# Mutating a minibinder against Immunity protein 50

The starting design was a helical minibinder of 64 residues that sat across the strands and loops of its target, bacterial Immunity protein 50. All structures and affinity changes described here were computed, and none was measured.

Target sequence: MKYIAQIIEFNEDLEFILKIKVRNEILEVFSSSIPSCIDLKKNYLIDLEATIFDNYLIEKIHYPHQIKQIDNSLRYEIIGYLKEGKIDVNGLIFEDDILNRDFFYLDNNTVKWTIDRINADFDDRD

Starting binder: SKTENLLRALVMYNMEIDPSIGQQFKDLLDRGASLEEFEELAKKHSERVQKAYQYFKKKIEENQ

Backbone model:
Amino acid sequence: MKYIAQIIEFNEDLEFILKIKVRNEILEVFSSSIPSCIDLKKNYLIDLEATIFDNYLIEKIHYPHQIKQIDNSLRYEIIGYLKEGKIDVNGLIFEDDILNRDFFYLDNNTVKWTIDRINADFDDRD
Amino acid sequence: SKTENLLRALVMYNMEIDPSIGQQFKDLLDRGASLEEFEELAKKHSERVQKAYQYFKKKIEENQ
């Protein structure tokens, strides 16, 4: 799914990490497709993807939807609605085939999902 | 823990630079190595790897 985002911070000391504003969220994300000429006033078209390395942590929860950075790290706790392999948190949709394969019993519920990183893919690399 | 979460981020960053370097950091993470052991490993690698270590070390120190 495509989103309109602004780049609000880029750390010259760490090449693949940046902060973006997308919808009403400020996210620290990883990207290997960061534009070569960064413009803080430009709206960029991006894709968002969640990455989980080794521990798949998901559970049913009754709690308001939110996306929260854990310990100022790259990890996020996502509380959103799970349906058909997609977790929707306030209009940000994260997909993973594993959600349908191994966690179909959680379908149609609000879940707490812990991810290791948000990846952003920029369409306009230049 | 805060430290573990930030060292995991360091491992993930190095995996993107070079999977063989990332695996060396992953091995340290998996055995619960000290921050000093991560620093010594970073010193054996390029300036890029050393900058990444210092970035995450700074974040660890800010969260203490």
């Amino acid at each position: 799914m495509k989103y309109i985002a602004q780049i609000i911070e880029f750390n010259e000391d760490l090449e693949f990490i940046l902060k973006i504003k997308v919808r009403n969220e400020i996210l620290e994300v990883f990207s290997s497709s960061i534009p070569s000429c960064i413009d803080l006033k430009k709206n960029y078209l991006i894709d968002l993807e969640a990455t989980i390395f080794d521990n798949y942590l998901i559970e049913k929860i009754h709690y308001p939807h939110q996306i929260k950075q854990i310990d100022n790290s790259l990890r996020y706790e996502i509380i959103g609605y799970l349906k058909e392999g997609k977790i929707d948190v306030n209009g940000l949709i994260f997909e993973d085939d594993i959600l349908n394969r191994d966690f179909f019993y959680l379908d149609n519920n609000t879940v707490k999902w812990t991810i290791d990183r948000i990846n952003a893919d920029f369409d306009d690399r230049d | 823990s805060k430290t573990e979460n930030l060292l995991r981020a360091l491992v993930m960053y190095n995996m993107e630079i070079d999977p063989s370097i990332g695996q060396q950091f992953k091995d340290l993470l998996d055995r619960g190595a000290s921050l000093e052991e991560f620093e010594e490993l970073a010193k054996k690698h390029s300036e890029r790897v050393q900058k990444a270590y210092q970035y995450f070390k700074k974040k660890i120190e800010e969260n203490q």

Helix 1 supplied much of the interface. Binder Y13 lay among target L14, F16, I17 and F30, binder M12 rested against target F53, and binder R8 formed salt bridges with target D54 and D116. From helix 4, binder Y55 and F56 covered target L14, while binder R48 and K59 paired with target E15 and E28, respectively.

Every mutation below is in the binder. Each mutant was compared with the current lead, initially the starting design.

## 1. K2H + M12V

Binder K2 lay against target D71, and binder M12 against target F53, D116 and R117. Replacing both left predicted affinity about the same, so neither mutation was kept. Histidine and valine reached the same partners as their predecessors, which may explain the tolerance.

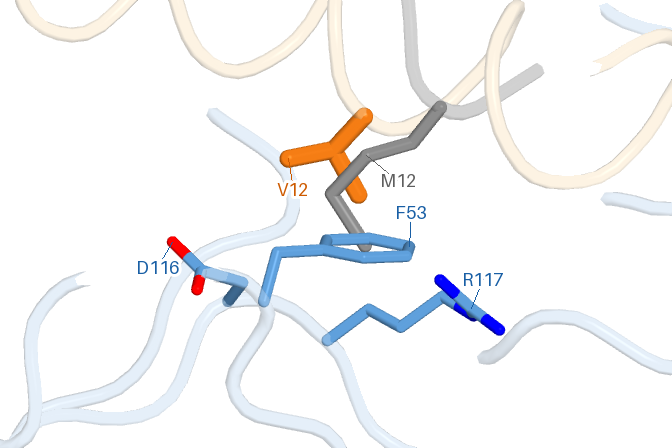
M12V beside target F53, D116 and R117, with the old side chain gray, the new one orange and target residues blue. Each close-up shows one of several predicted models, with close polar atoms joined by dashes; the text counts only contacts that most of the models share.

## 2. A9L

Binder A9, in helix 1, touched target L74. With leucine there, predicted affinity was essentially unchanged, and the starting design remained the lead. The larger side chain also reached target F53 and R117, but the pose shifted and binder N5 lost its hydrogen bonds to target D71 and R75. Gains and losses may have cancelled.

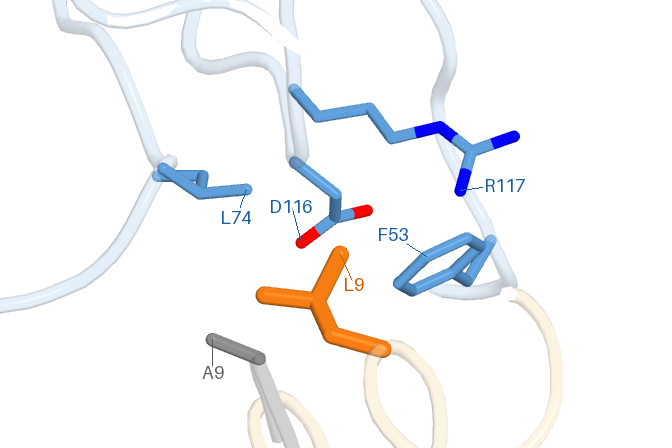
A9L with target F53, L74, D116 and R117.

## 3. N5L + K59E

Binder N5 hydrogen-bonded to target D71 and R75, while binder K59 paired with target E28 and bonded to the backbone of target N72. Predicted affinity decreased, and the pair was dropped. The mutant could not be placed reliably on the target. Leucine's side chain cannot hydrogen-bond, and glutamate would be expected to repel target E28, so either could have been responsible.

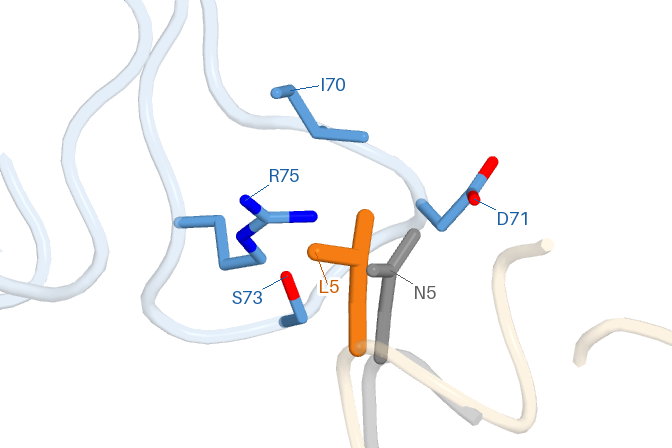
N5L, overlaid on the earlier design's pose, with target I70, D71, S73 and R75.

## 4. M12Y

Binder M12 sat against target F53, D116 and R117. Tyrosine produced a large increase in predicted affinity, and this mutant became the current lead.

Y12 stayed against target F53, and its backbone hydrogen-bonded to target R117. Nearby, binder E16 gave up its salt bridge with target R117 and gained contact with target F16. An aromatic ring probably complemented target F53 better than flexible methionine or small valine did.

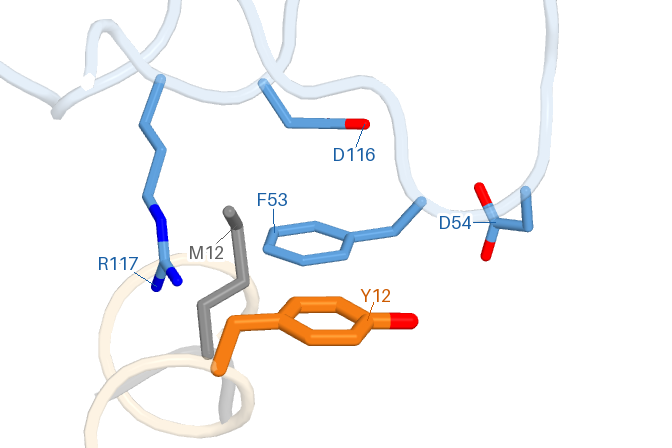
M12Y with target F53, D54, D116 and R117.

## 5. I17A

The binder's I17, in helix 1, only grazed target F16. Trimming it to alanine decreased predicted affinity, so isoleucine stayed. A17 actually made closer contact with target F16, while binder E16 left that ring and regained its salt bridge with target R117. These contacts do not clearly explain the loss.

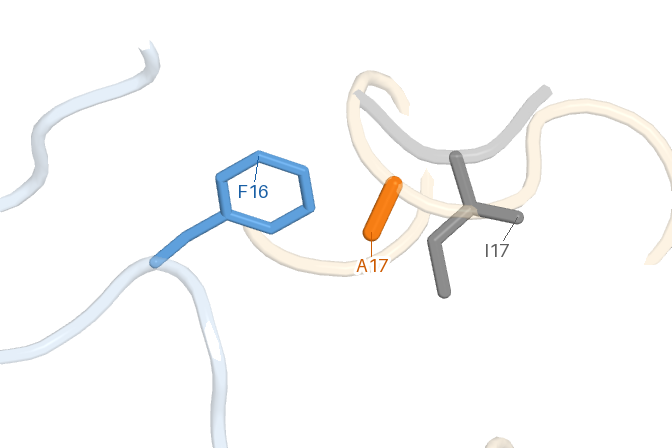
Binder mutation I17A next to target F16.

## 6. E16L

In the current lead, binder E16 rested against the rings of target F16 and F30. Predicted affinity decreased sharply with leucine, which was discarded. L16 touched the same rings, so the contacts offer no explanation. Its bulky, wholly nonpolar side chain may have fitted poorly at a site bordered by target S32 and R117.

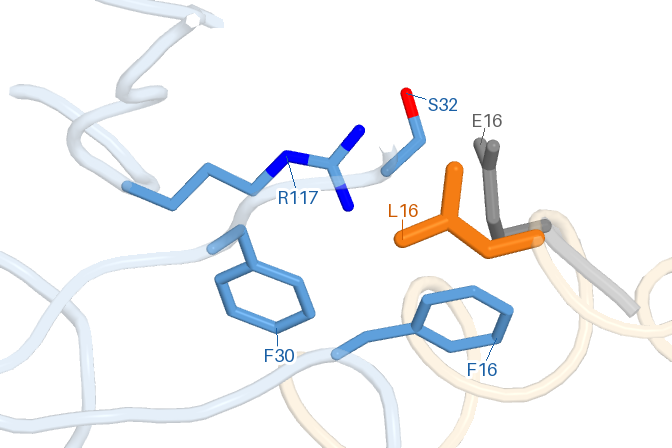
E16L with target F16, F30, S32 and R117.

## 7. E16A

The same glutamate, lying against target F16 and F30, was next cut back to alanine. Predicted affinity held roughly steady, and the lead was unchanged. A16 still touched both rings. This suggests that the glutamate's charge contributed little overall, and that leucine's problem went beyond removing it.

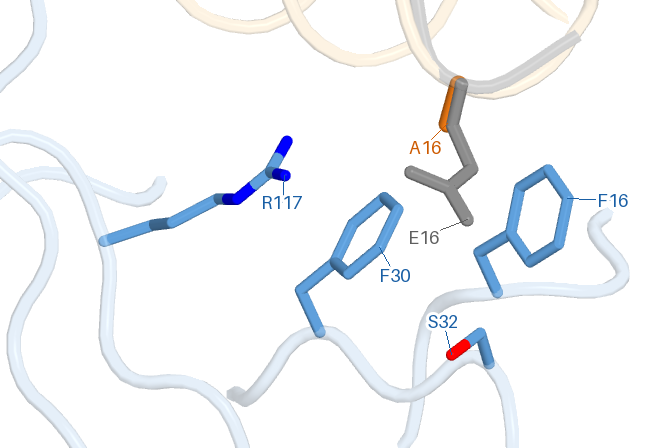
E16A with target F16, F30, S32 and R117.

## 8. N63L

Binder N63, at the end of helix 4, made only glancing contact with target D71 and N72 in the current lead. Leucine made no appreciable difference to predicted affinity and was not adopted. It merely brushed target D71, as might be expected of a peripheral position.

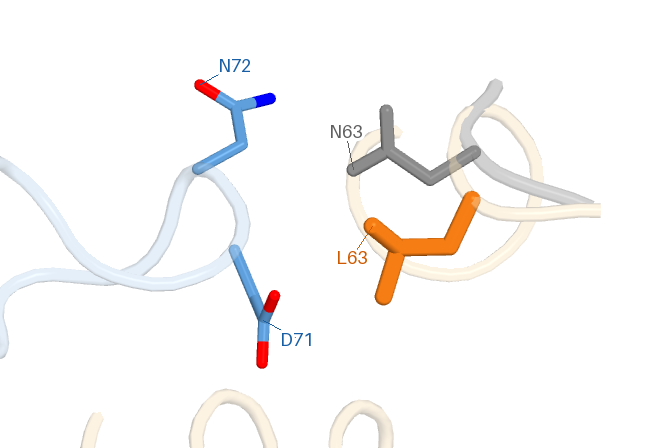
N63L near target D71 and N72.

## 9. K59L

Binder K59 formed a salt bridge with target E28 and a hydrogen bond to the backbone of target N72. The substitution decreased predicted affinity, and lysine was retained. Leucine leaned against target N72 but made neither polar interaction, and binder R8 lost its salt bridge with target D116. A positive charge here probably mattered, which would also fit mutant 3.

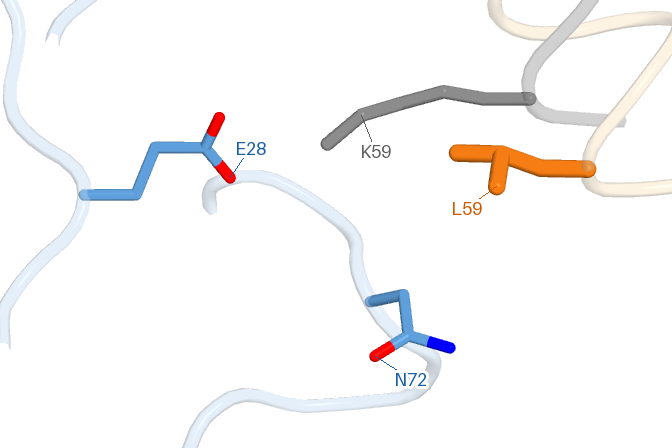
K59L with target E28 and N72.

## 10. R48Y

Binder R48, in helix 4, was paired with target E15. A large decrease in predicted affinity followed the change to tyrosine, so arginine stayed. No dependable bound arrangement emerged. Loss of the salt bridge is a plausible cause, though there were no reliable new contacts to inspect.

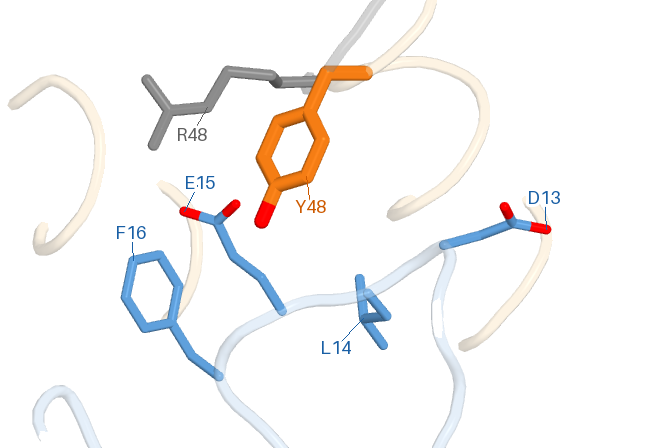
R48Y with target D13, L14, E15 and F16.

## 11. L6A

Binder L6, early in helix 1, rested on target S73. Shortening it decreased predicted affinity greatly, and the mutation was dropped. Alanine only skimmed target N72. Binder R8 also lost its salt bridge with target D116, and binder A9 its contact with target L74. Bulk at position 6 seemed to help seat the helix against this loop.

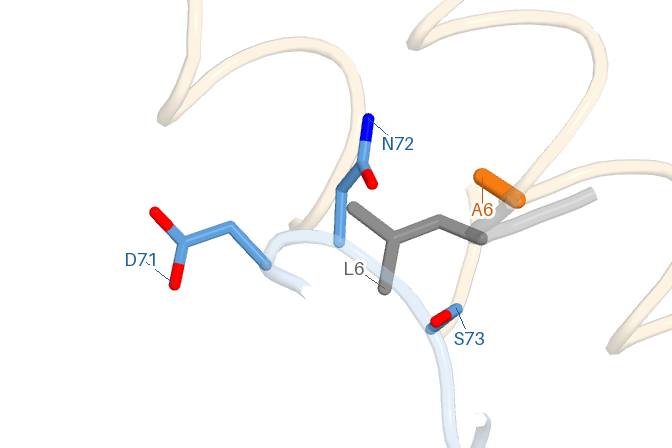
L6A beside target D71, N72 and S73.

## 12. Y13W + E16H

Binder Y13 contacted target L14, F16 and I17 and hydrogen-bonded to the backbone of target E15, while binder E16 lay against target F16 and F30. Together the mutations increased predicted affinity, and both joined M12Y in the current lead.

W13 and H16 preserved those interactions. Elsewhere, binder I17 settled against target F16, binder A52 met target L14, and binder K26 formed a salt bridge with target D54. The new rings may have fitted this hydrophobic patch more snugly, but neither mutation can be credited alone.

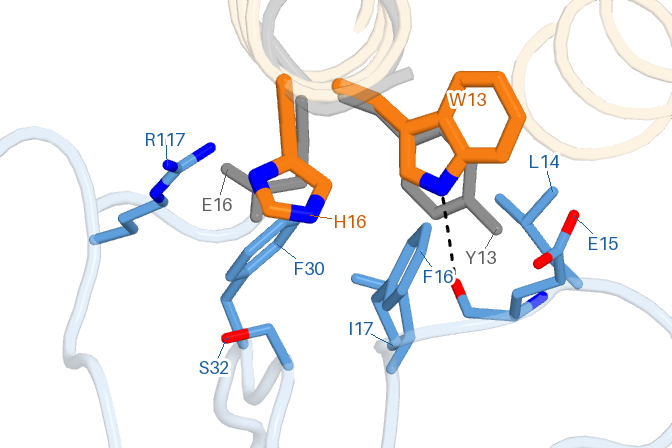
Y13W + E16H with target L14, E15, F16, I17, F30, S32 and R117.

## 13. L6T + W13M

Binder L6 touched target S73, and binder W13 covered target L14, F16 and I17 while bonding to the backbone of target E15. Predicted affinity decreased steeply, leaving the lead as it was.

Threonine made only faint contact with target D71, N72 and S73. Methionine kept the hydrophobic partners and added target F30, but lost the hydrogen bond. Both mutations could have contributed, since shrinking position 6 had already been costly by itself.

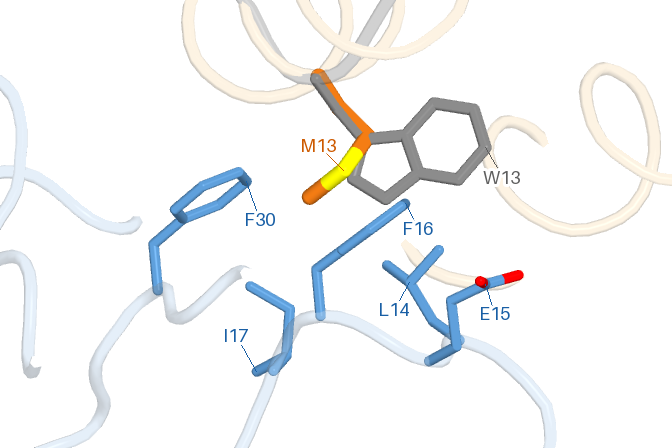
W13M with target L14, E15, F16, I17 and F30.

## 14. W13R + K59E

Binder W13 occupied the patch around target L14, F16 and I17, and binder K59 paired with target E28. This mutant showed a large decrease in predicted affinity and was set aside. Its position on the target was uncertain. A charge among hydrophobic residues and an acid facing target E28 were both likely liabilities, though their effects could not be separated.

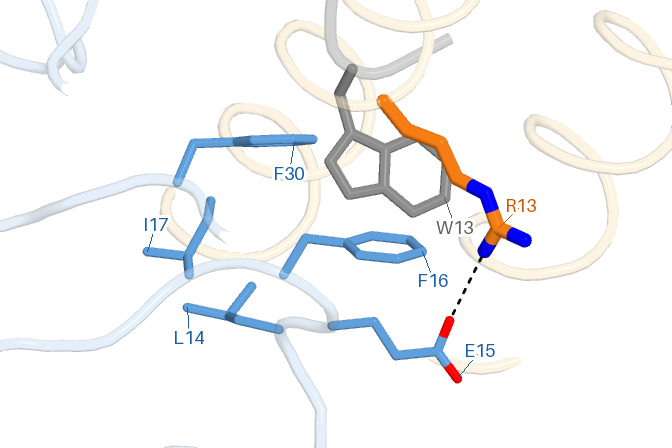
W13R with target L14, E15, F16, I17 and F30.

## 15. H16D

Binder H16 lay against target F16 and F30. Aspartate strongly decreased predicted affinity, so histidine remained. D16 kept target F30 and formed a salt bridge with target R117, but no longer reached target F16. The ion pair apparently did not repay the lost packing and the cost of holding a short, charged side chain beside an aromatic surface.

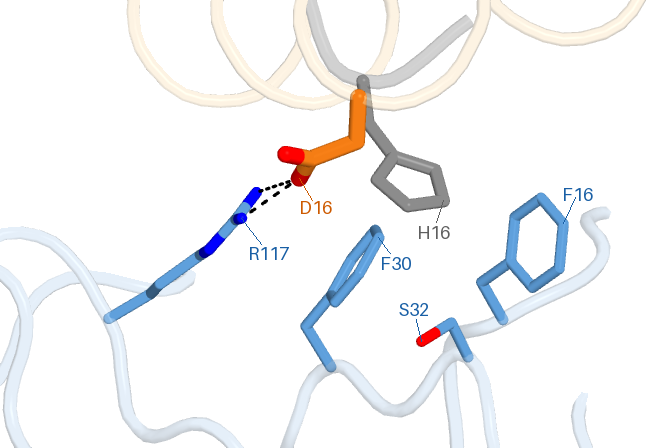
H16D with target F16, F30, S32 and R117.

## 16. L6I

Binder L6, resting on target S73, was exchanged for its isomer. Predicted affinity increased, and L6I was carried forward in the current lead. Isoleucine contacted both target N72 and S73, and binder K59 gained hydrogen bonds and packing with target N72. Branching nearer the backbone probably suited this loop while preserving the bulk that alanine and threonine lacked.

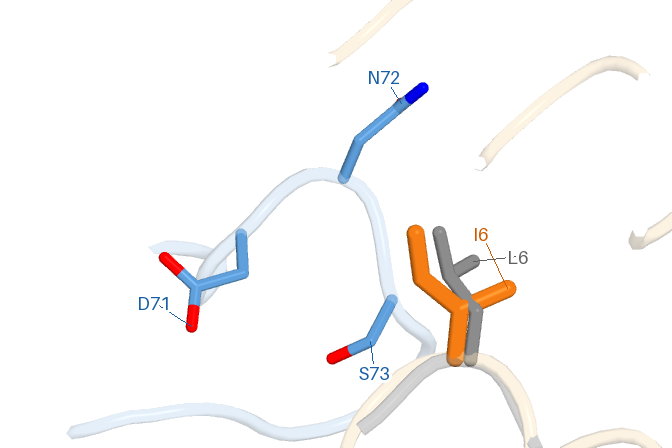
L6I beside target D71, N72 and S73.

## 17. R8K

Binder R8 bridged to target D54 and D116 while lying against the similarly charged target R75. With lysine, predicted affinity stayed about level, and the lead kept arginine. K8 maintained both salt bridges and remained close to target R75, suggesting that either positive side chain could do the job.

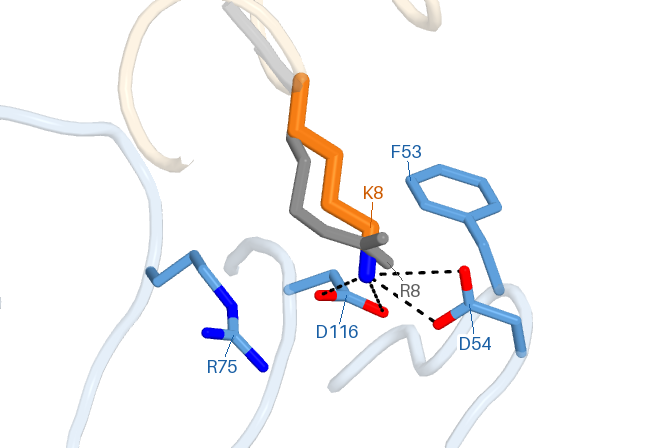
R8K with target F53, D54, R75 and D116.

## 18. W13Y + H16D

Binder W13 lay along target L14 through I17 and bonded to the backbone of target E15, while binder H16 touched target F16 and F30. The result was a decrease in predicted affinity, and neither mutation was kept.

Tyrosine retained the hydrogen bond, and aspartate again traded target F16 for a salt bridge with target R117. The decrease was milder than with H16D alone, so aspartate was the likelier cause, and tryptophan may not be preferable to tyrosine in every context.

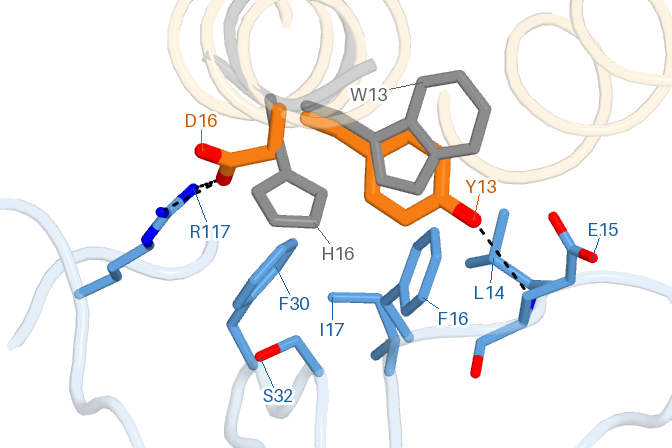
W13Y + H16D with target L14, E15, F16, I17, F30, S32 and R117.

## The final design and what the target wants

The best design was mutant 16, carrying L6I + M12Y + Y13W + E16H. Its predicted affinity was far higher than that of the starting design, and its interface was modelled with confidence.

Final binder: SKTENILRALVYWNMHIDPSIGQQFKDLLDRGASLEEFEELAKKHSERVQKAYQYFKKKIEENQ

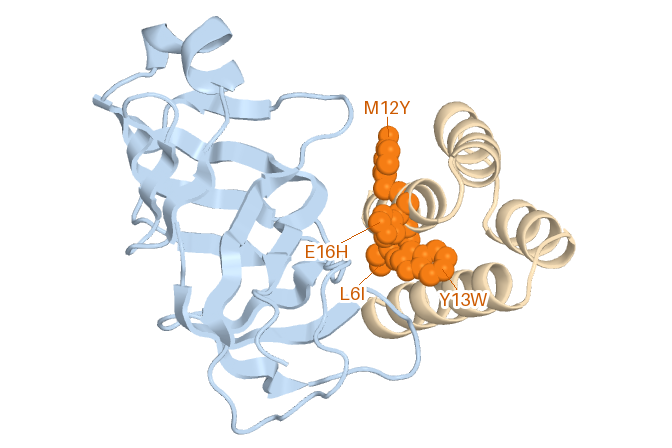
The whole final complex, with the target pale blue, the binder pale orange and side chains that differ from the start as orange spheres.

On binder helix 1, the predictions favored rings facing the target's hydrophobic residues. Tyrosine at position 12, against target F53, gave the largest gain traceable to one mutation. Position 13 suited tryptophan or tyrosine, both able to cover target L14, F16 and I17 while bonding to the backbone of target E15. Position 16 was selective: histidine did well alongside binder W13, and alanine was as acceptable as glutamate. Position 6 favored a bulky aliphatic residue, especially isoleucine, and binder position 17 preferred isoleucine to alanine.

Around that core, the predictions favored positive binder side chains opposite the target's acids: R48 at target E15, K59 at target E28, and arginine or lysine at position 8 for target D54 and D116. They argued against shrinking position 6, placing leucine or aspartate at 16, or removing the positive charge at 48 or 59. Methionine or arginine at 13 and leucine at 5 were also suspect, though they appeared only in double mutants.